User: The target is a DUF370 domain-containing protein from Eubacteriales.

Target sequence: MYVHLGADLSIPFHMIVGIFDLDAIPESAEDTLAFMARAEKDAKLDLLVPDIPRSLIVSLDRSYLSAVSAQTLRARCSDQKHLQYEDLK

Starting antibody Fv, numbered sequentially along each chain: VH: QVQLVQSGAEVKKPGSSVKVSCKASGGKFSYYVYSWVRQAPGQGLEWMGSIFSLFGIKNYAQKFQGRVTITADESTSTAYMELSSLRSEDTAVYYCARGFFRNAQHWGQGTLVTVSS VL: DIQMTQSPSSVSASVGDRVTITCRASQGIGSGLNWYQQKPGKAPKLLIYAASNLQSGVPSRFSGSGSGTDFTLTISSLQPEDFATYYCQQFYDGRTFGQGTKVEIK

Backbone model:
Amino acid sequence: MYVHLGADLSIPFHMIVGIFDLDAIPESAEDTLAFMARAEKDAKLDLLVPDIPRSLIVSLDRSYLSAVSAQTLRARCSDQKHLQYEDLK
Amino acid sequence: QVQLVQSGAEVKKPGSSVKVSCKASGGKFSYYVYSWVRQAPGQGLEWMGSIFSLFGIKNYAQKFQGRVTITADESTSTAYMELSSLRSEDTAVYYCARGFFRNAQHWGQGTLVTVSS
Amino acid sequence: DIQMTQSPSSVSASVGDRVTITCRASQGIGSGLNWYQQKPGKAPKLLIYAASNLQSGVPSRFSGSGSGTDFTLTISSLQPEDFATYYCQQFYDGRTFGQGTKVEIK
């Protein structure tokens, strides 16, 4: 099962480790930005569209910056969990 | 401590251009989004555009598309806004602001640009 | 463009009053809204980000609520330093400020 992250990119649902809401970033955002800068330096971070990102998706092998809101992405993940349950049943 | 220090007031003629600078201190320059917001005398706030240097992203308000250019120089920790084809309606205080993504936590002191014939 | 309409345009209030300012978006914007305070001759100051998150250093008498199209800034007990103009700003698509609400001494 795949989750659409924005642009033309979808990744397997099981690869997703976390989804971070960049709209609501608290004072600790410098640590998040330092993580993103290190991931970019290591070629492990993809900016999906040339827009100020709204979400950070951390996967098992790399991370993604999306203009899709974290709430929308989390809803998409919940839909995939629902579909997976229906398939198993 | 975070400081945003802007260049001084300017008086311009219609049809010319203005370039306002915003020197930032505190934190790593490329980690923040720098925005330009203007305020005409007695009026409200108007967003003009933003730059996020870490990823080379620029966004402009549609109203200013084609007249505004926002740039940054990471080596000097300075953001710039250039507005061309100035009109009297462009008389305003121009603020730079910086924040995480879509908020603006720190603001410069403002730069008055006066356009008069 | 997403239009942001603030109400009221101004309010006269006394120290200790509860003040409520509303902001309405012309389309749904989720929680994509910030609140700023501005005093005459000064730069704006961020109060609330993403509809309801209190910015560090902002007194707890300020709170934000709402989602979708209708948003509220509340000052639970007005203080002398709170007399200012307040702006909402959406960031869902582009960035658009409301026209401002001036809070004045009664």
């Amino acid at each position: 099962m795949y989750v659409h992250l924005g642009a033309d990119l979808s990744i397997p649902f099981h690869m997703i480790v976390g989804i971070f809401d960049l709209d609501a970033i608290p004072e600790s955002a410098e640590d998040t930005l330092a993580f993103m800068a290190r991931a970019e330096k290591d070629a492990k971070l993809d900016l999906l569209v040339p827009d100020i990102p709204r979400s950070l998706i951390v996967s098992l092998d790399r991370s993604y910056l999306s203009a899709v809101s974290a709430q929308t992405l989390r809803a998409r993940c919940s839909d995939q969990k629902h579909l997976q349950y229906e398939d198993l049943k | 401590q975070v400081q945003l220090v802007q260049s001084g007031a300017e008086v311009k003629k219609p049809g010319s251009s203005v370039k306002v600078s915003c020197k930032a201190s505190g934190g790593k320059f490329s980690y923040y989004v720098y925005s330009w917001v203007r305020q005409a005398p007695g009026q409200g706030l108007e967003w003009m555009g933003s730059i996020f240097s870490l990823f080379g992203i620029k966004n402009y308000a549609q109203k200013f598309q084609g007249r505004v250019t926002i740039t940054a120089d990471e080596s000097t920790s300075t953001a710039y806004m250039e507005l061309s084809s100035l009109r009297s309606e462009d008389t305003a205080v121009y603020y730079c602001a910086r924040g995480f993504f879509r908020n603006a936590q720190h603001w410069g002191q403002g730069t008055l640009v006066t356009v008069s014939s | 463009d997403i239009q942001m309409t603030q109400s009221p345009s101004s309010v006269s209030a006394s120290v200790g009053d509860r003040v409520t300012i509303t902001c309405r978006a012309s389309q749904g914007i989720g929680s994509g809204l910030n609140w700023y305070q501005q005093k005459p001759g000064k730069a704006p100051k961020l109060l609330i980000y993403a509809a309801s998150n209190l910015q560090s250093g902002v007194p707890s008498r300020f709170s934000g609520s709402g989602s979708g199209t209708d948003f509220t800034l509340t000052i639970s007990s007005l203080q002398p330093e709170d007399f200012a103009t307040y702006y909402c700003q959406q960031f869902y698509d582009g960035r658009t400020f409301g026209q401002g609400t001036k809070v004045e001494i009664k």

Reply: The structures and binding changes discussed here are all computational predictions, not experimental observations.

User: What happens when heavy Y31R and heavy F55W are made together?

Reply: Predicted binding is about the same. In CDR-H1, heavy Y31 lies against target L33, A34 and A37, whereas arginine keeps only A37 and forms a salt bridge with target E40. In CDR-H2, tryptophan retains heavy F55's contacts with target L45, L47 and L65 but loses M36 and E40. The new charge pair may offset the lost packing, though the two effects can't be separated. The starting design remains the incumbent.

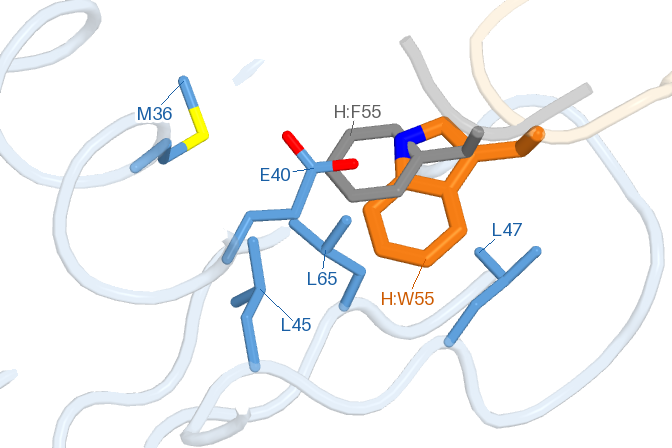
Heavy F55W is shown with the old side chain in gray, the new one in orange, and target M36, E40, L45, L47 and L65 in blue. The close-ups each come from a single predicted structure, whose polar contacts are dashed; only those that persist from model to model count as bonds in the text.

User: What about heavy V33T in CDR-H1?

Reply: This variant scores level with the incumbent and is not kept. Valine rests against target I52, which the similarly shaped but more polar threonine only grazes. That hydrophobic contact seems to contribute little by itself.

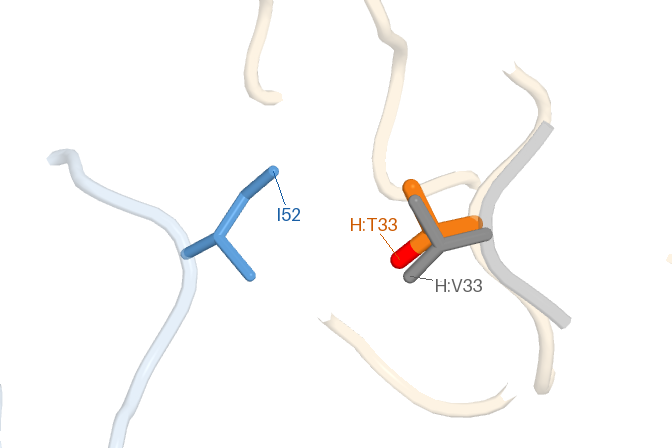
Heavy V33T is shown beside target I52.

User: How does light A50W in CDR-L2 fare?

Reply: Predicted binding is weaker, so the mutation is dropped. Alanine touches target A24, and tryptophan reaches both A24 and D23. Heavy R102 also gains a salt bridge with target D23, so the added contacts don't explain the decline. One possibility is that the bulky ring fits poorly against this edge of the target.

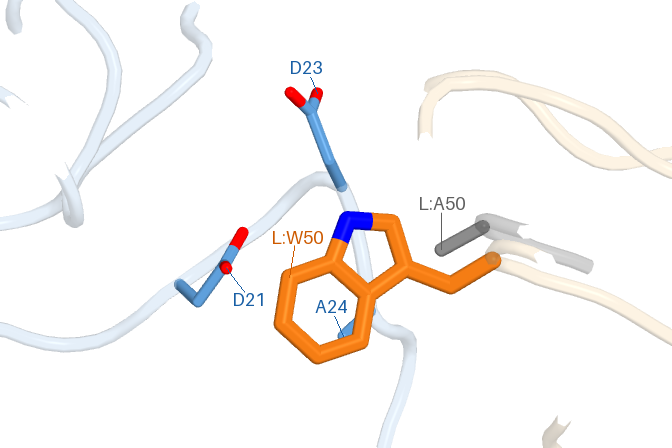
Light A50W is shown with target D21, D23 and A24.

User: And heavy F101I in CDR-H3?

Reply: Predicted affinity is far lower, and phenylalanine stays. Its ring sits in a hydrophobic patch formed by target L22, I25, L33, M36, I52 and P53, of which isoleucine reaches only L22. Next door, heavy R102 trades its salt bridge with target D51 for one with D23. Isoleucine branches close to the backbone, which may keep it from extending into the patch and unsettle the loop.

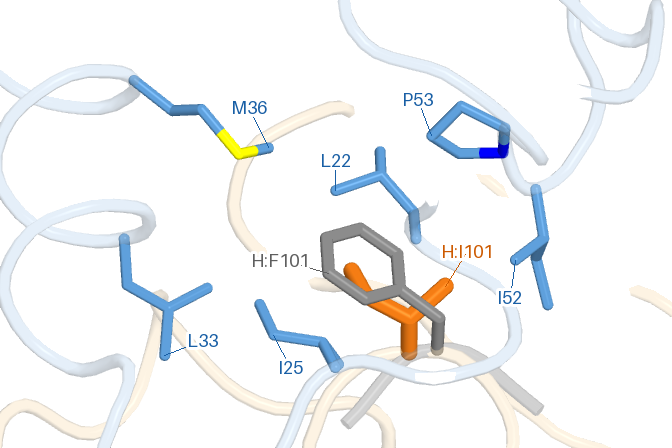
Heavy F101I is shown among target L22, I25, L33, M36, I52 and P53.

User: What does heavy Y31F do?

Reply: It leaves predicted binding essentially unchanged and is not adopted. Without the hydroxyl, the ring still meets target A37 but no longer L33 or A34. Those helix contacts appear to be dispensable.

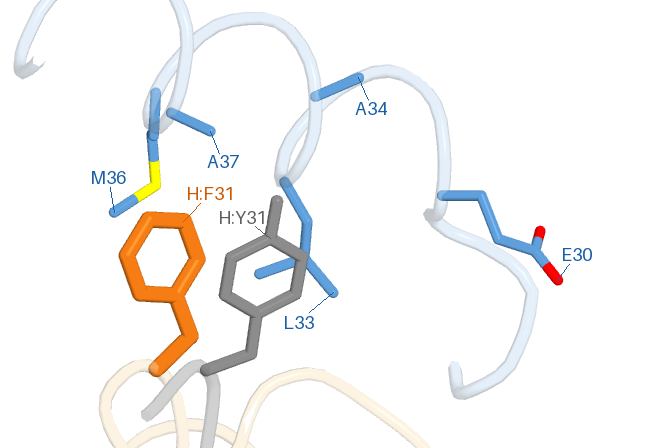
Heavy Y31F is shown with target E30, L33, A34, M36 and A37.

User: How about heavy F100L in CDR-H3?

Reply: This variant is expected to be a stronger binder and becomes the incumbent. Phenylalanine contacts target I25, A29, E30 and L33, while leucine keeps the hydrophobic I25 and L33 and exchanges the others for E27. Heavy Q105 and H106 also engage target E27, as hydrogen bonds from heavy Y32 to target E30 and light S56 to target E27 disappear. The loop may settle better around E27, but similar contacts arose with heavy V33T to no benefit, so the cause is uncertain.

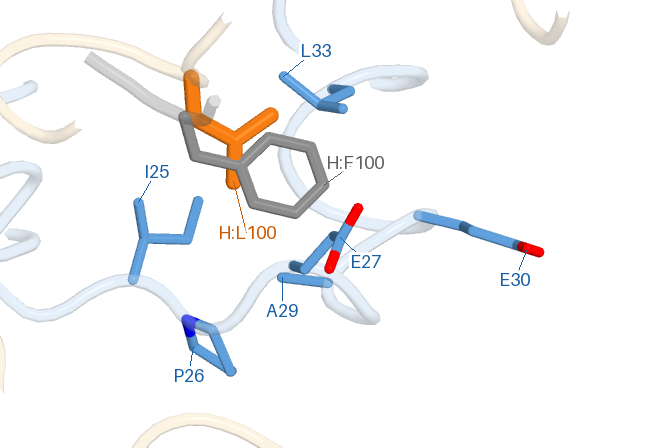
Heavy F100L is shown with target I25, P26, E27, A29, E30 and L33.

User: What comes of heavy H106R, also in CDR-H3?

Reply: Predicted affinity hardly moves, so histidine stays. It lies against target E27 and hydrogen-bonds to it, and arginine substitutes a salt bridge. Charged groups pay to shed water when they pair, which may leave no net advantage over the existing bond.

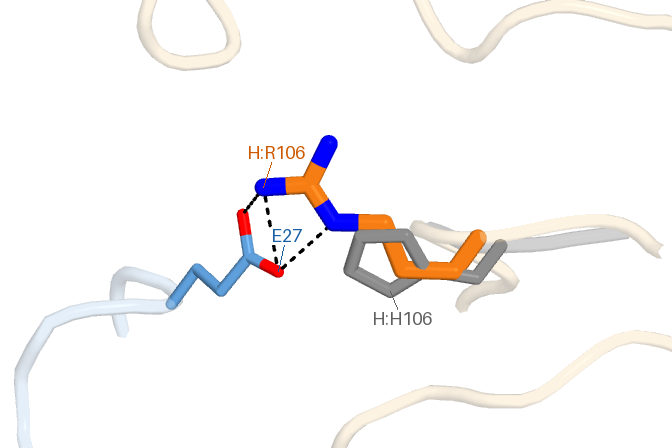
Heavy H106R is shown beside target E27.

User: And heavy N103K in the same loop?

Reply: The variant scores above the incumbent and replaces it. Asparagine only brushes target D23, whereas lysine hydrogen-bonds to the backbone of target D23 and I25 and rests against I25. Its longer side chain probably brings a charged amino group within reach of the backbone carbonyls there.

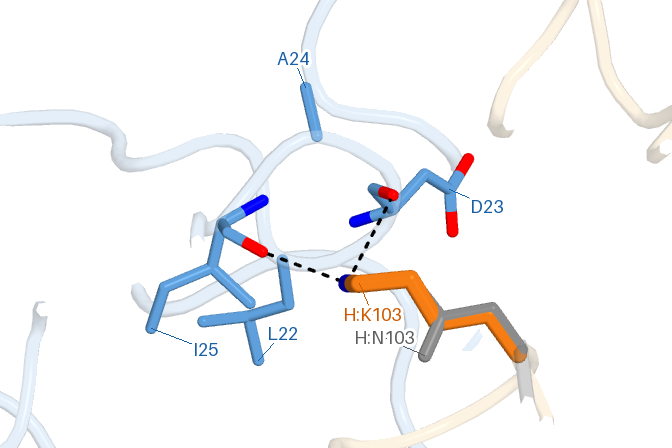
Heavy N103K is shown with target L22, D23, A24 and I25.

User: What if heavy L100Y is combined with heavy Q105F?

Reply: Predicted binding is stronger, and both CDR-H3 mutations are carried forward. Tyrosine meets the same target I25, E27 and L33 as leucine, and phenylalanine lies against target E27 as glutamine did. Elsewhere, heavy K103 adds a hydrogen bond to the backbone of target L22, and heavy Y31 gains contact with target E30 and A34. The rings may cover this surface more snugly, but neither mutation can be credited alone.

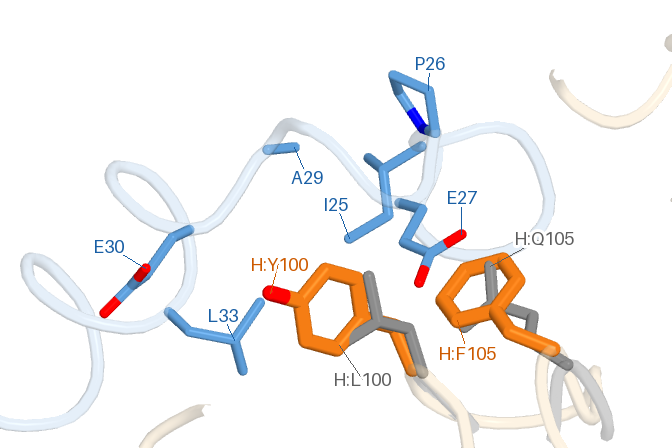
Heavy L100Y and Q105F are shown with target I25, P26, E27, A29, E30 and L33.

User: Does light G32A in CDR-L1 change anything?

Reply: The variant scores about even with the incumbent, which stands. Glycine and alanine both make only glancing contact with target R54, so the extra methyl group seems to have little to work with.

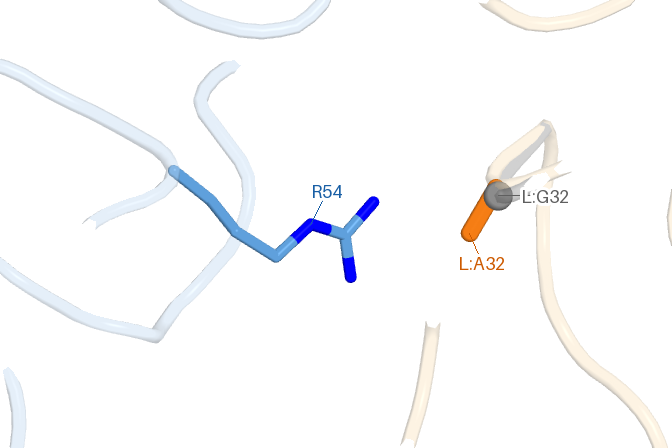
Light G32A is shown near target R54.

User: What about heavy F101L?

Reply: Predicted affinity is similar to the incumbent's, and the mutation is not kept. Leucine retains target L22, I52 and P53 while giving up I25, L33 and M36, and heavy F55 picks up target M36. Leucine branches farther from the backbone than isoleucine, which may let it reach across the patch. The surrounding loop has also changed since heavy F101I, so shape may not be the only difference.

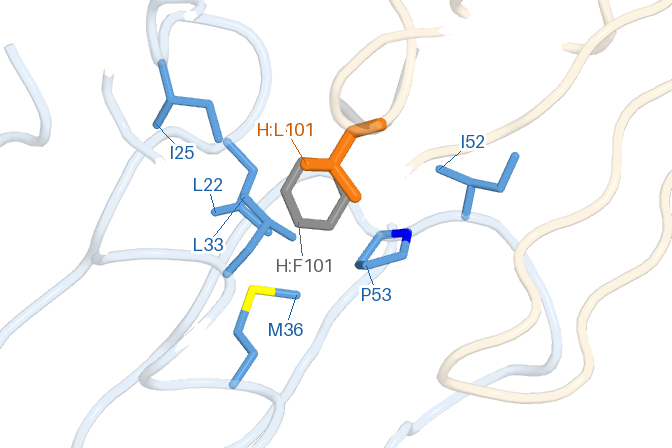
Heavy F101L is shown among target L22, I25, L33, M36, I52 and P53.

User: How does heavy K103G do?

Reply: It is expected to be a weaker binder, so lysine stays. The hydrogen bonds to the backbone of target L22, D23 and I25 vanish, and glycine makes no lasting contact. Heavy R102 also loses its salt bridge with target D51, while heavy Y100 gains contact with target P26 and the backbone of E27. This supports the idea that lysine anchors the loop, though glycine's flexibility could contribute too.

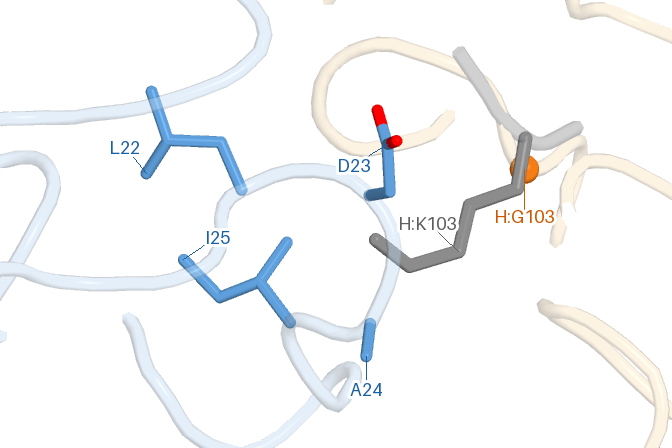
Heavy K103G is shown with target L22, D23, A24 and I25.

User: And light Y92F in CDR-L3?

Reply: There is no appreciable change in predicted binding, and tyrosine is retained. Either ring merely skims target R54, suggesting that the hydroxyl has little role at the interface.

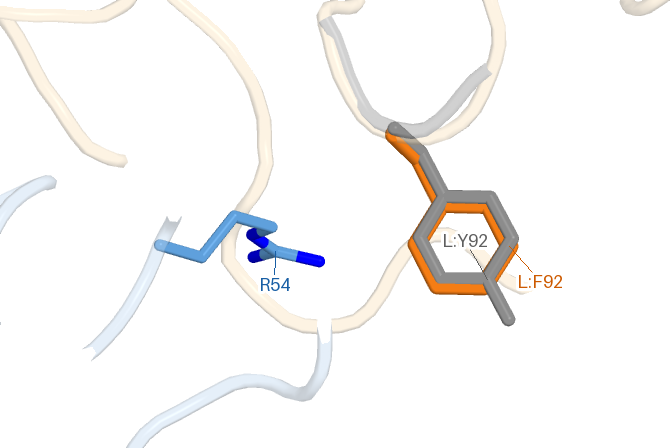
Light Y92F is shown near target R54.

User: What is the effect of heavy F101M?

Reply: It scores on a par with the incumbent, so phenylalanine remains. Methionine reaches target L22, M36, I52 and P53 but not I25 or L33. Like leucine, and unlike isoleucine, it preserves contact with target I52 and P53. Spanning the patch from L22 to those residues may matter more than being aromatic.

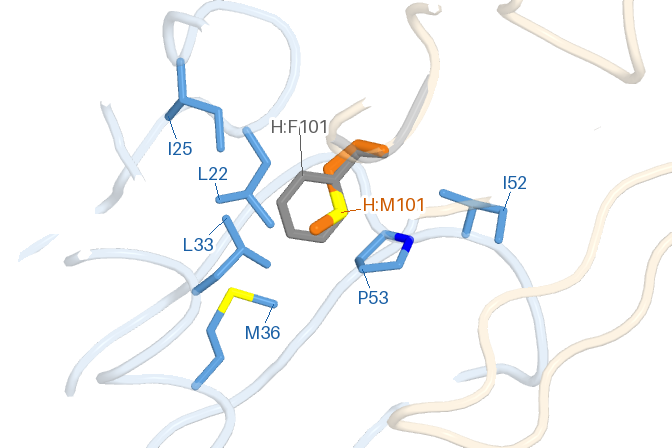
Heavy F101M is shown among target L22, I25, L33, M36, I52 and P53.

User: What happens with heavy Y100F?

Reply: Predicted affinity holds steady, and the incumbent keeps its tyrosine. Phenylalanine maintains the contacts with target I25, E27 and L33 and adds E30, so the hydroxyl looks unnecessary. Phenylalanine is also the starting residue, which suggests that the best choice here depends on its neighbors or that the lasting gains lie at heavy 103 and 105.

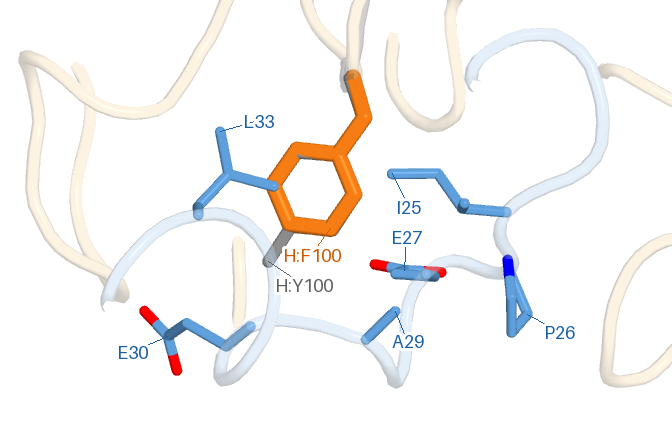
Heavy Y100F is shown with target I25, P26, E27, A29, E30 and L33.

User: How about light Y92W?

Reply: This variant is expected to bind about as well as the incumbent and is not adopted. Where tyrosine scarcely reaches target R54, tryptophan lies against R54 and S69, and its backbone hydrogen-bonds to R54. These extra contacts may be too peripheral to add much.

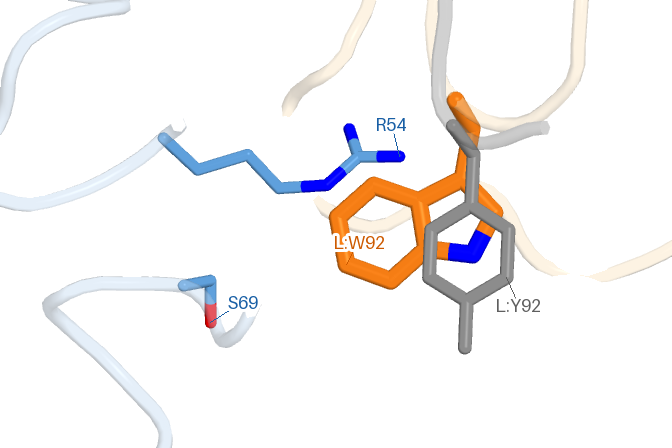
Light Y92W is shown with target R54 and S69.

User: And heavy F55L?

Reply: Predicted binding is much the same, so the incumbent stands. Phenylalanine here contacts target E40, L45 and L65, whereas leucine keeps L65 and shifts to L47 and P53. Neighboring heavy L54 gains target M36. This largely hydrophobic surface seems to accept different nonpolar shapes.

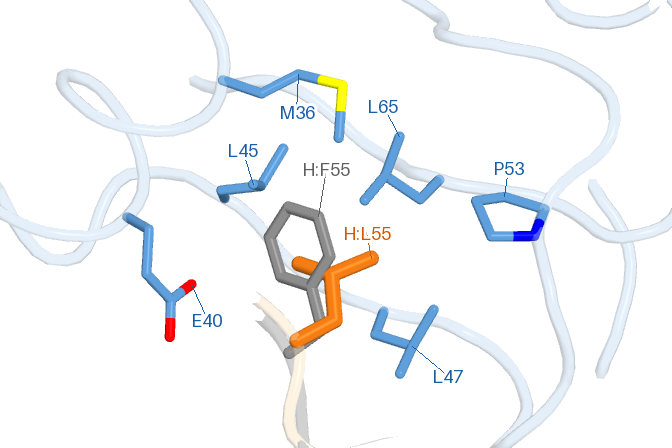
Heavy F55L is shown with target M36, E40, L45, L47, P53 and L65.

User: Which design is best overall?

Reply: The incumbent carrying heavy F100Y, N103K and Q105F, all in CDR-H3. Its predicted binding is far stronger than the starting design's, and its interface is modelled with confidence.

Final sequence: VH: QVQLVQSGAEVKKPGSSVKVSCKASGGKFSYYVYSWVRQAPGQGLEWMGSIFSLFGIKNYAQKFQGRVTITADESTSTAYMELSSLRSEDTAVYYCARGYFRKAFHWGQGTLVTVSS VL: DIQMTQSPSSVSASVGDRVTITCRASQGIGSGLNWYQQKPGKAPKLLIYAASNLQSGVPSRFSGSGSGTDFTLTISSLQPEDFATYYCQQFYDGRTFGQGTKVEIK

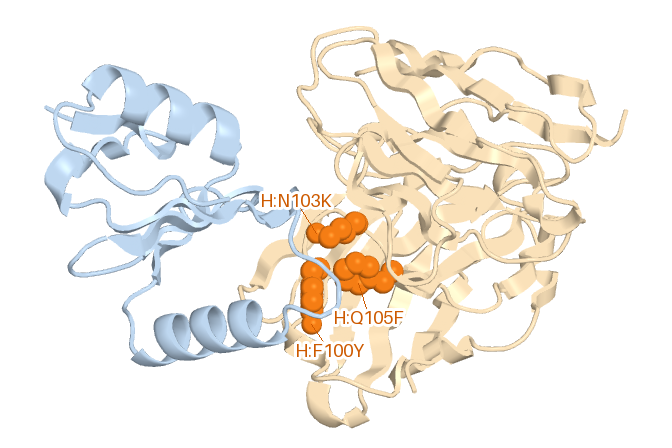
The whole final complex is shown with the target in pale blue, the binder in pale orange and the side chains that differ from the start as orange spheres.

User: What does this target want from a binder?

Reply: The predictions favor an interface centered on CDR-H3. Heavy 101 needs a hydrophobic side chain that spans target L22, I52 and P53, with phenylalanine, leucine and methionine comparable in the final background. Heavy 103 favors lysine, which reaches the backbone of target L22, D23 and I25. Heavy 100 suits a large, mostly nonpolar residue against target I25 and L33, and the best-scoring designs pair a ring there with heavy F105 beside target E27. Heavy 106 can engage E27 with either histidine or arginine.

Heavy R102 pairs with target D51, and heavy I57 meets target L47, D51 and I52, though neither position is varied here. Nearby, heavy 55 accepts phenylalanine or leucine against the surface around target L65. The mutations tried at heavy 31 and 33 and light 32 and 92 make little predicted difference.

The predictions argue against isoleucine at heavy 101, glycine at heavy 103 and tryptophan at light 50. They also caution that an added salt bridge or a broader contact does not by itself mean higher predicted affinity.